Target, the Hpt domain protein from Pirellulaceae: MNETQKARFSEALSRLAGDEEMLLILADIAIEDLPPMVVHLSEQLADDELTSAAATAHAMKGLLSSFETGTPTSELQALINAARSGNTSEAQALYTKTKPAIEQLLAEIETLVQNNQPS

Starting nanobody, numbered sequentially along its chain: QLQLVESGGGLVQAGGSLRLSCTASGSVRVMGWFRQGPGKEREFVASINRGGDRILYVDSVKGRFTISRDNAKNTLYLQMNSLKSEDTAVYYCAAFERIDDQIYVHWGKGTRVTVSS

This is the structural model for those sequences.
């Protein structure tokens, strides 16, 4: 990892006792699993499938928490709570607001994996 | 529970080659090899994603070791060439799996590799 990446993910690395290879393995899982989850959550909320939406958002929050425990990851908890309470309109509004920042964090994680591939 | 079975370890002269295999009892996402040398902590060797298009190596094995997998057989391979005495270790297969919101690591029992000078 370069110095910019180490600074961006310094808290995540600290939780792994500085294990950069482990963070990269977690990133590889995340870039495979998160893109379909981002799409599924939109579809589940549009279809009023709140139980599935809460489960998808919970899994997304867990995966993203390996990299960032604050914003935008922390904002998924309010979405989970709204879905579990049956409040589709609130869950939809929360996801619409949070989704761009989740996609930005995912792009940072993708860059992390791409920059550490064998040439 | 997922089972991982390694094979292919043994005694080899420096400069020689070995091929390790690890068969998983089911389909897994990321698989990898770790090793623990005498008196050392377990260290990362190599990893490969399900598609085989994302591969990592520790610097000390680059150009000498090749990781690969056969998803139809749920089998992970490590081709080890130009072996050195510092490669002597127990080699562990690892599989990384997500269950809900958490990532779990499954370990094999290990296969011993001894490189003699």
């Amino acid at each position: 990892m370069n110095e910019t990446q180490k600074a961006r993910f310094s808290e995540a690395l600290s939780r792994l006792a500085g294990d950069e290879e482990m963070l990269l393995i977690l990133a590889d899982i995340a870039i495979e699993d998160l893109p379909p989850m981002v799409v599924h959550l939109s579809e589940q909320l549009a279809d009023d499938e709140l139980t599935s939406a809460a489960a998808t958002a919970h899994a997304m929050k867990g995966l993203l928490s390996s990299f960032e425990t604050g914003t935008p990851t922390s904002e998924l908890q309010a979405l989970i709570n709204a879905a579990r309470s049956g409040n589709t309109s609130e869950a939809q509004a929360l996801y619409t607001k949070t989704k761009p920042a989740i996609e930005q964090l995912l792009a940072e994680i993708e860059t992390l994996v791409q920059n550490n591939q064998p040439s | 529970q997922l089972q991982l079975v390694e094979s292919g370890g043994g005694l080899v002269q420096a400069g020689g080659s070995l091929r390790l295999s690890c068969t998983a009892s089911g389909s897994v996402r990321v698989m990898g090899w770790f090793r623990q040398g005498p008196g050392k902590e377990r260290e990362f060797v190599a990893s490969i994603n399900r598609g085989g298009d994302r591969i990592l190596y520790v610097d000390s094995v680059k150009g000498r070791f090749t990781i690969s997998r056969d998803n139809a057989k749920n089998t992970l391979y490590l081709q080890m060439n130009s072996l050195k005495s510092e490669d002597t270790a127990v080699y562990y297969c690892a599989a990384f799996e997500r269950i809900d919101d958490q990532i779990y690591v499954h370990w094999g029992k290990g296969t011993r590799v001894t490189v003699s000078s």

All structures here are computer models, and every effect on binding is predicted from them rather than measured.

## Step 1: Arg50 and Val105

Lysine in place of the binder's Arg50, with glutamate in place of Val105, is predicted to improve binding. Position 50 gives up a marginal contact with target Glu32, while Glu105 just reaches target Met22. Binder Arg54 leaves target Val113 and gains a salt bridge to Glu32, so the benefit may be indirect. Neither swap can be credited alone, and both enter the current lead.

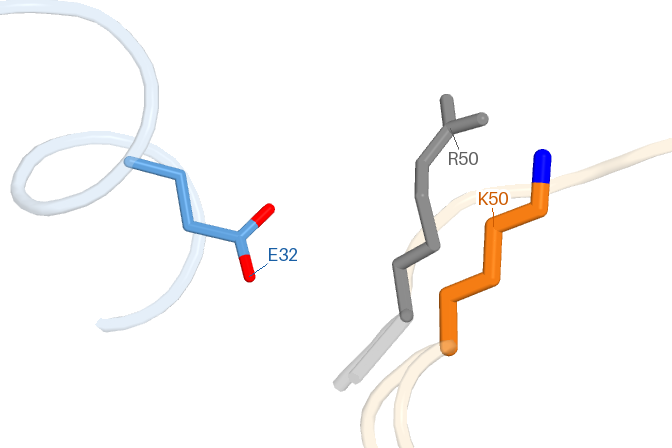
Lysine in place of Arg50 near target Glu32, with the old side chain gray, the new one orange and target residues blue. Only one of the repeated predictions is pictured each time, with dashes for its possible hydrogen bonds; some don't hold up in repeat predictions, and the text doesn't count them.

## Step 2: Val30 and Asp101

With serine in place of Val30 and leucine in place of Asp101, predicted affinity falls sharply. Valine rests against target Ile25, Asp28 and Ile29, which the small, polar serine only grazes. Leucine contacts target His58 and Ala59 but cannot keep aspartate's hydrogen bond to the histidine. Either loss could contribute.

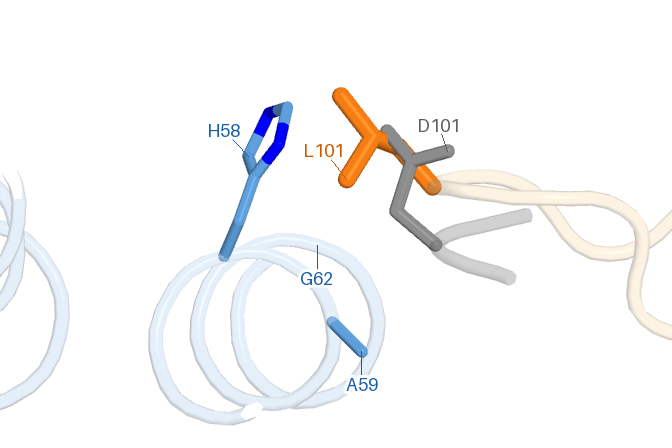
Leucine in place of Asp101, with target His58, Ala59 and Gly62.

## Step 3: Leu56

Glycine in place of Leu56 is predicted to impair binding. Removing the side chain ends a hydrophobic contact with target Leu24, and binder Arg54 loses its salt bridge to target Glu32. Glycine probably leaves too little here to meet the target surface.

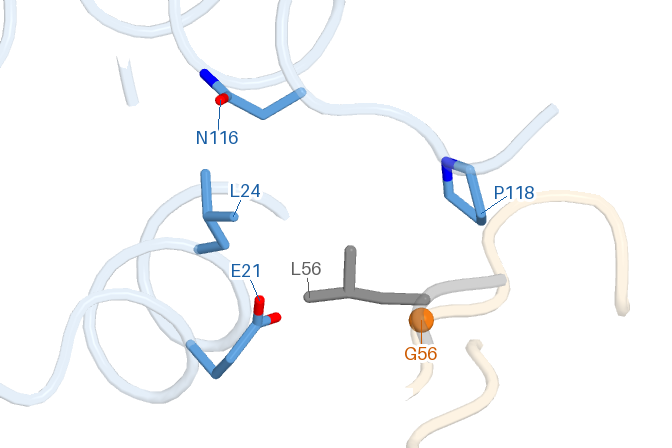
Glycine in place of Leu56, with target Glu21, Leu24, Asn116 and Pro118.

## Step 4: Ser47

Proline in place of Ser47 has a strongly negative predicted effect. Serine sits against target Ile25, whereas the variant cannot be placed reliably on the target. Proline's ring and missing backbone hydrogen may distort the strand that supports this contact.

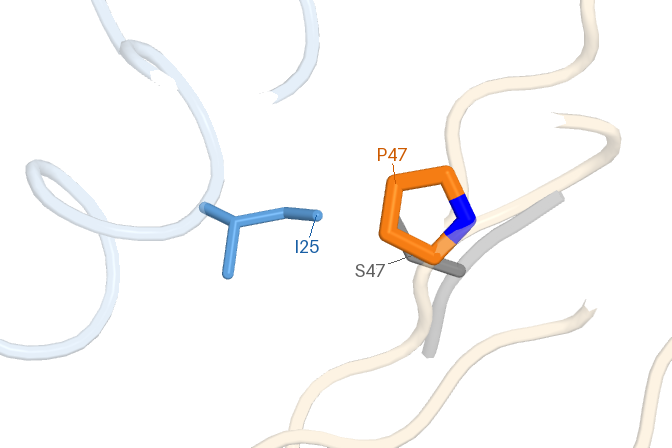
Proline in place of Ser47, overlaid on the current lead's pose beside target Ile25.

## Step 5: Asp53 and Ile55

Tyrosine in place of Asp53, together with asparagine in place of Ile55, lowers predicted affinity. Position 53 only skims target Gln117 either way. Position 55 trades a backbone hydrogen bond to Gln117 for a faint contact with target Pro118, and binder Val30 comes away from target Ile29. These losses may explain the decline.

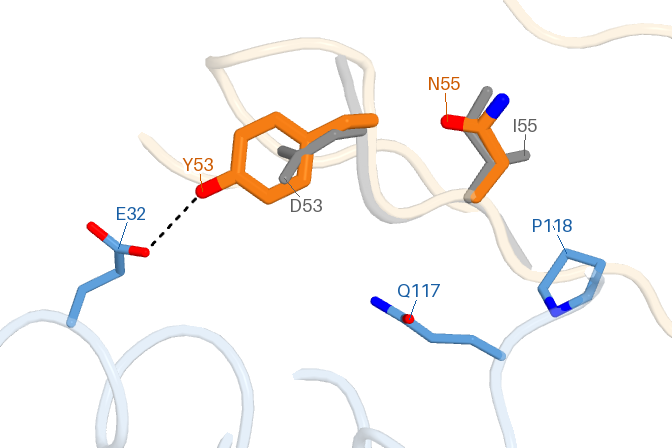
Tyrosine in place of Asp53 and asparagine in place of Ile55, with target Glu32, Gln117 and Pro118.

## Step 6: Ser47 and Asp100

With glycine in place of both Ser47 and Asp100, predicted affinity is much lower. Ser47 contacts target Ile25 and Asp100 brushes target Ala59, but the variant yields no dependable model of the complex. Lost packing or a looser backbone could be responsible.

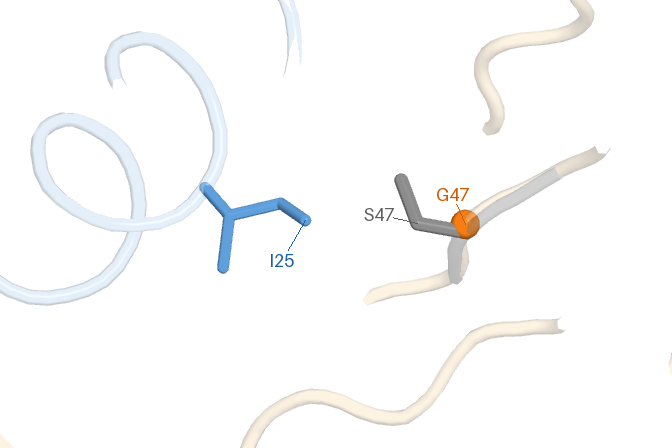
Glycine in place of Ser47, overlaid on the current lead's pose beside target Ile25.

## Step 7: Val30

For arginine in place of Val30, the predicted effect is negative. Arginine forms a salt bridge with target Asp28 but gives up valine's contacts with target Ile25 and Ile29. Covering those two hydrophobic side chains appears to be worth more than the added charge pair.

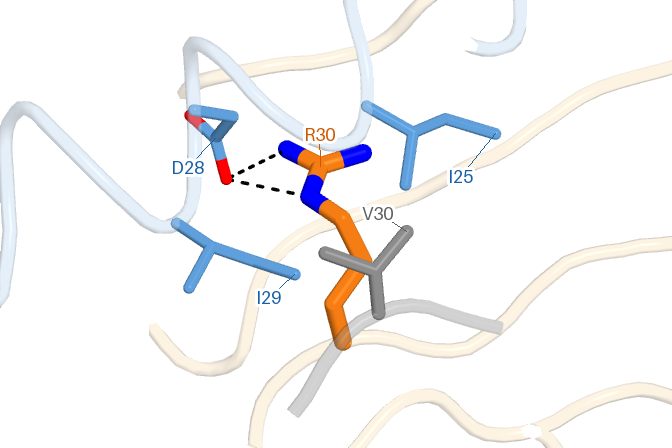
Arginine in place of Val30, with target Ile25, Asp28 and Ile29.

## Step 8: Arg29

Tyrosine in place of Arg29 is predicted to impair binding severely. The ring lies against target Ile29 and Asp33, but arginine's salt bridges to target Glu32 and Asp33 disappear with no hydrogen bond replacing them. This acidic patch seems to need a polar partner, and renewed contact between binder Arg54 and target Val113 does not compensate.

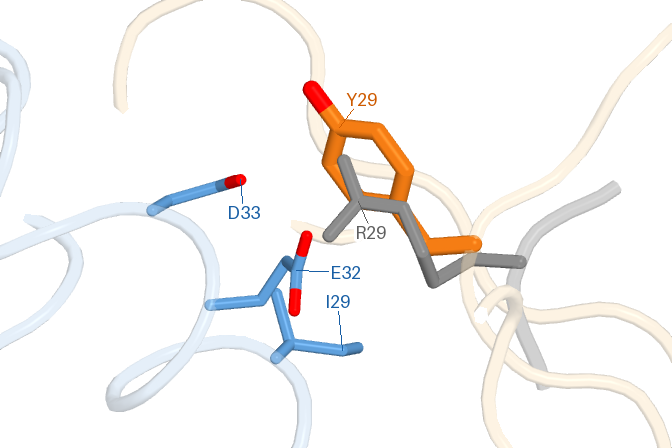
Tyrosine in place of Arg29, with target Ile29, Glu32 and Asp33.

## Step 9: Asp53 and Arg98

This step puts tyrosine in place of Asp53 and aspartate in place of Arg98, and predicted affinity falls steeply. Asp53 hardly reaches target Gln117, while Arg98 touches target Leu63 and forms a salt bridge with target Asp33. Repulsion between the new aspartate and Asp33 is a plausible cause, though that swap is not isolated and the variant's placement is uncertain.

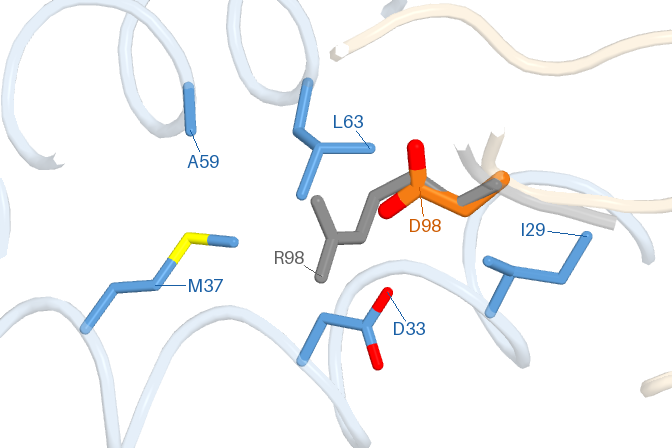
Aspartate in place of Arg98, with target Ile29, Asp33, Met37 and Leu63.

## Step 10: Leu56

With histidine in place of Leu56, predicted affinity is lower. Histidine leaves target Leu24, hydrogen bonds to target Asp28 and the backbone of Asn116, and touches Gln117. Binder Arg54 also picks up target Val113. The new polar bonds must compete with water and may not repay the lost hydrophobic contact.

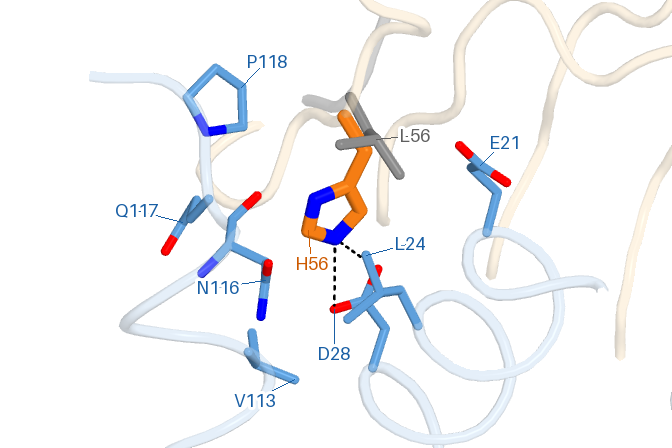
Histidine in place of Leu56, with target Leu24, Asp28, Asn116 and Gln117.

## Step 11: Phe96 and Asp101

Isoleucine in place of Phe96 and lysine in place of Asp101 together have a large negative predicted effect. In the current lead, Phe96 covers target Met22 and Ile25, and Asp101 hydrogen bonds to target His58. No trustworthy arrangement emerges for the variant, so the missing ring and the reversed charge both remain possible causes.

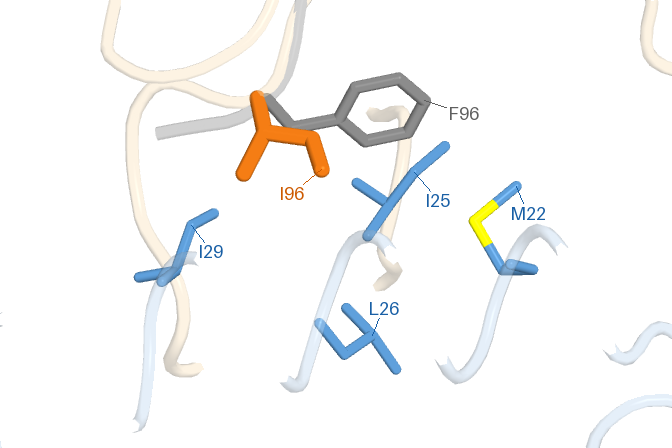
Isoleucine in place of Phe96, overlaid on the current lead's pose with target Met22, Ile25, Leu26 and Ile29.

## Step 12: Ser47

Arginine in place of Ser47 greatly lowers predicted affinity. The long side chain meets target Asp28 instead of Ile25. Although binder Leu56 gains target Asn116, binder Val30, Phe44 and Ile103 lose target Ile29, Ile25 and Leu63, respectively. Such scattered losses suggest that bulk here pries the hydrophobic surfaces apart.

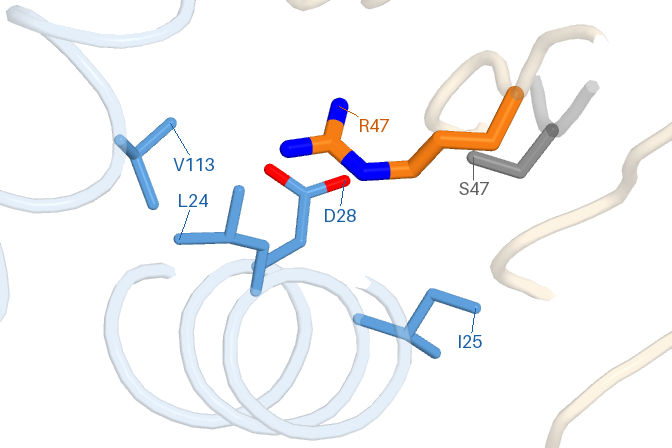
Arginine in place of Ser47, with target Leu24, Ile25, Asp28 and Val113.

## Step 13: Arg29

With glutamine in place of Arg29, predicted affinity rises. Glutamine keeps the contact with target Ile29 and replaces the salt bridges to target Glu32 and Asp33 with a hydrogen bond to Asp33. Set beside tyrosine, this suggests that a well-placed polar group matters more than charge, although the contacts do not explain the advantage over arginine. Gln29 joins the current lead.

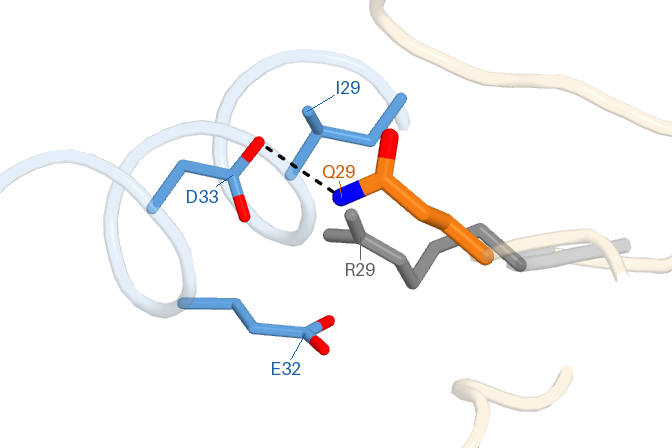
Glutamine in place of Arg29, with target Ile29, Glu32 and Asp33.

## Step 14: Ile55 and Phe96

Methionine in place of Ile55, with tryptophan in place of Phe96, is predicted to improve binding. Tryptophan meets the same target residues, Met22 and Ile25, perhaps covering them more fully, while position 55 loses its backbone hydrogen bond to target Gln117.

Elsewhere, binder Asn49, Lys50 and Arg54 gain contacts with target Asp28, Glu32 and Val113, respectively. Binder Val30 and Arg54 stop packing against Asp28, and binder Phe44 leaves Ile25. The credit cannot be divided, and both swaps are carried forward.

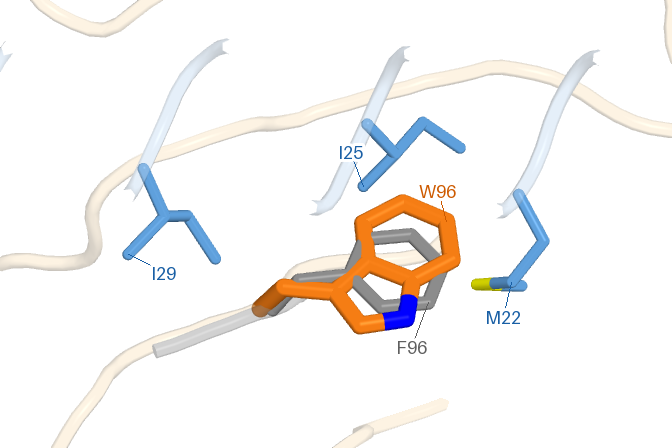
Tryptophan in place of Phe96, with target Met22, Ile25 and Ile29.

## Step 15: Leu56 and Asp101

Asparagine in place of Leu56 and alanine in place of Asp101 leave predicted affinity about the same. Asparagine exchanges leucine's packing against target Leu24 for glancing contacts there and with target Asp28, Asn116 and Gln117. Alanine still touches target His58, without the hydrogen bond. Neither original interaction seems essential in this combination, but the current lead stays.

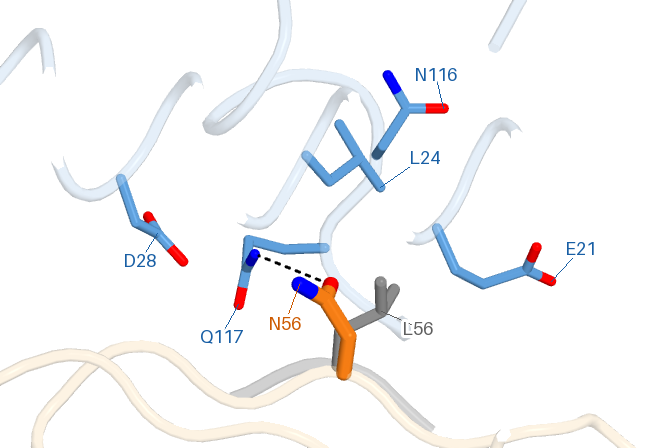
Asparagine in place of Leu56, with target Leu24, Asp28, Asn116 and Gln117.

## Step 16: Trp96

Valine in place of Trp96 makes predicted affinity fall sharply. Tryptophan spans target Met22 and Ile25, and with valine the binder finds no convincing position. This single swap agrees with the paired isoleucine result in suggesting that a branched aliphatic side chain cannot stand in for a broad aromatic ring.

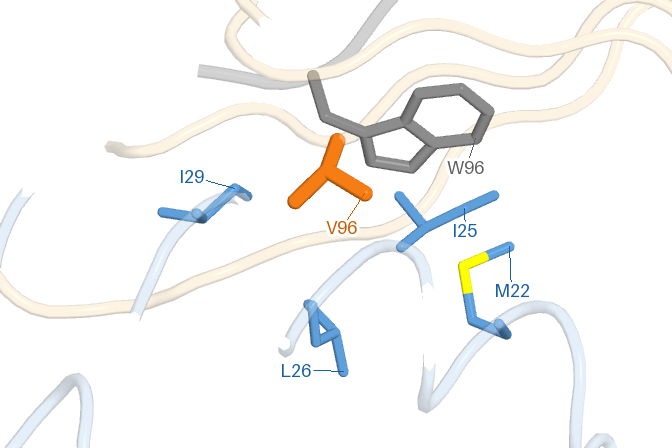
Valine in place of Trp96, with target Met22, Ile25, Leu26 and Ile29.

## Step 17: Val30 and Lys50

For tryptophan in place of Val30 plus tyrosine in place of Lys50, the predicted effect is strongly negative. Val30 fits against target Ile25 and Ile29, and Lys50 lies along target Glu32. The variant's model is too uncertain to assign contacts, though crowding by one or both aromatic groups is plausible.

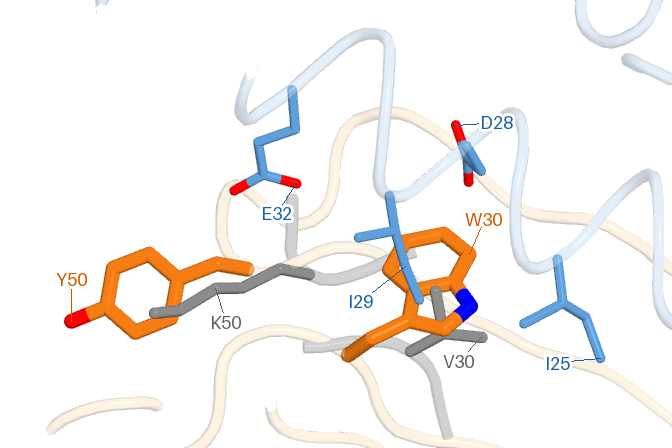
Tryptophan in place of Val30 and tyrosine in place of Lys50, with target Ile25, Asp28, Ile29 and Glu32.

## Step 18: Lys50 and Leu56

With arginine in place of Lys50 and tyrosine in place of Leu56, predicted affinity is essentially unchanged. Arginine adds a salt bridge to the existing contact with target Glu32, which binder Gln29 now also touches. Tyrosine retains target Leu24 and reaches Asn116 and Pro118. The contacts do not show why these additions bring no gain, and neither swap is kept.

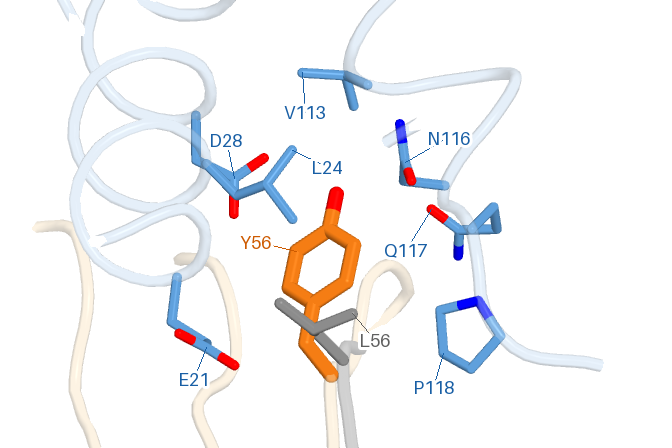
Tyrosine in place of Leu56, with target Leu24, Asn116 and Pro118.

## Step 19: Asn49 and Lys50

Tyrosine in place of Asn49, alongside glutamine in place of Lys50, is predicted to impair binding. Tyrosine keeps target Asp28 and adds Glu32, but glutamine makes no lasting contact. Binder Arg54 shifts from target Val113 to Asp28 and Glu32, hydrogen bonding to the Asp28 backbone. Losing lysine's positive charge beside Glu32 may outweigh these gains.

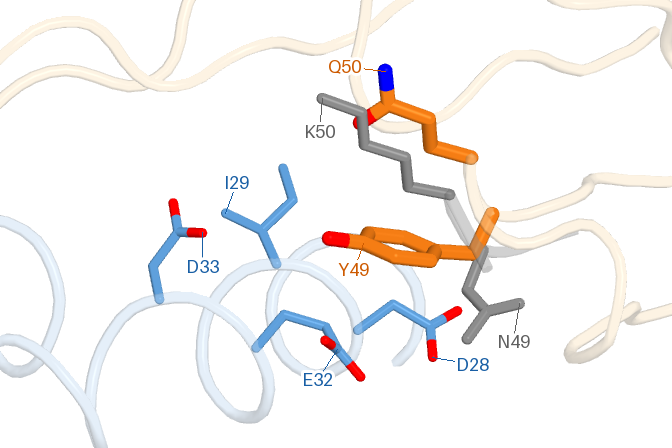
Tyrosine in place of Asn49 and glutamine in place of Lys50, with target Asp28, Ile29, Glu32 and Asp33.

## The resulting design

The best design is the lead from step 14, with much higher predicted affinity than the start. It carries Gln29, Lys50, Met55, Trp96 and Glu105.

Final sequence: QLQLVESGGGLVQAGGSLRLSCTASGSVQVMGWFRQGPGKEREFVASINKGGDRMLYVDSVKGRFTISRDNAKNTLYLQMNSLKSEDTAVYYCAAWERIDDQIYEHWGKGTRVTVSS

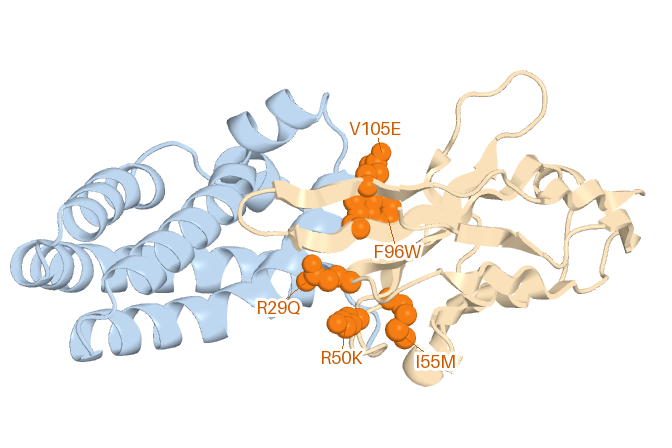
The whole final complex, with the target pale blue, the binder pale orange and side chains that differ from the start as orange spheres.

The predictions favor a binder that covers the target's hydrophobic Met22, Ile25 and Ile29. That calls for an aromatic ring at binder position 96, a compact hydrophobic residue such as valine at 30, and a small serine at 47. Binder Ile103, never varied here, extends the cover to target Leu26.

The target's acidic Asp28, Glu32 and Asp33 are best met in these models by polar or basic partners: glutamine at 29, lysine or arginine at 50, and arginine at 98 and at the untested position 54. Binder Leu56 and Asp101 engage target Leu24 and His58 and appear more tolerant, although the evidence comes only from paired swaps.

The predictions argue against proline or arginine at 47, arginine at 30, tyrosine at 29, glycine or histidine at 56, valine at 96 and, less certainly, an acidic residue at 98. They also disfavor giving up hydrophobic cover merely to add a salt bridge or hydrogen bond.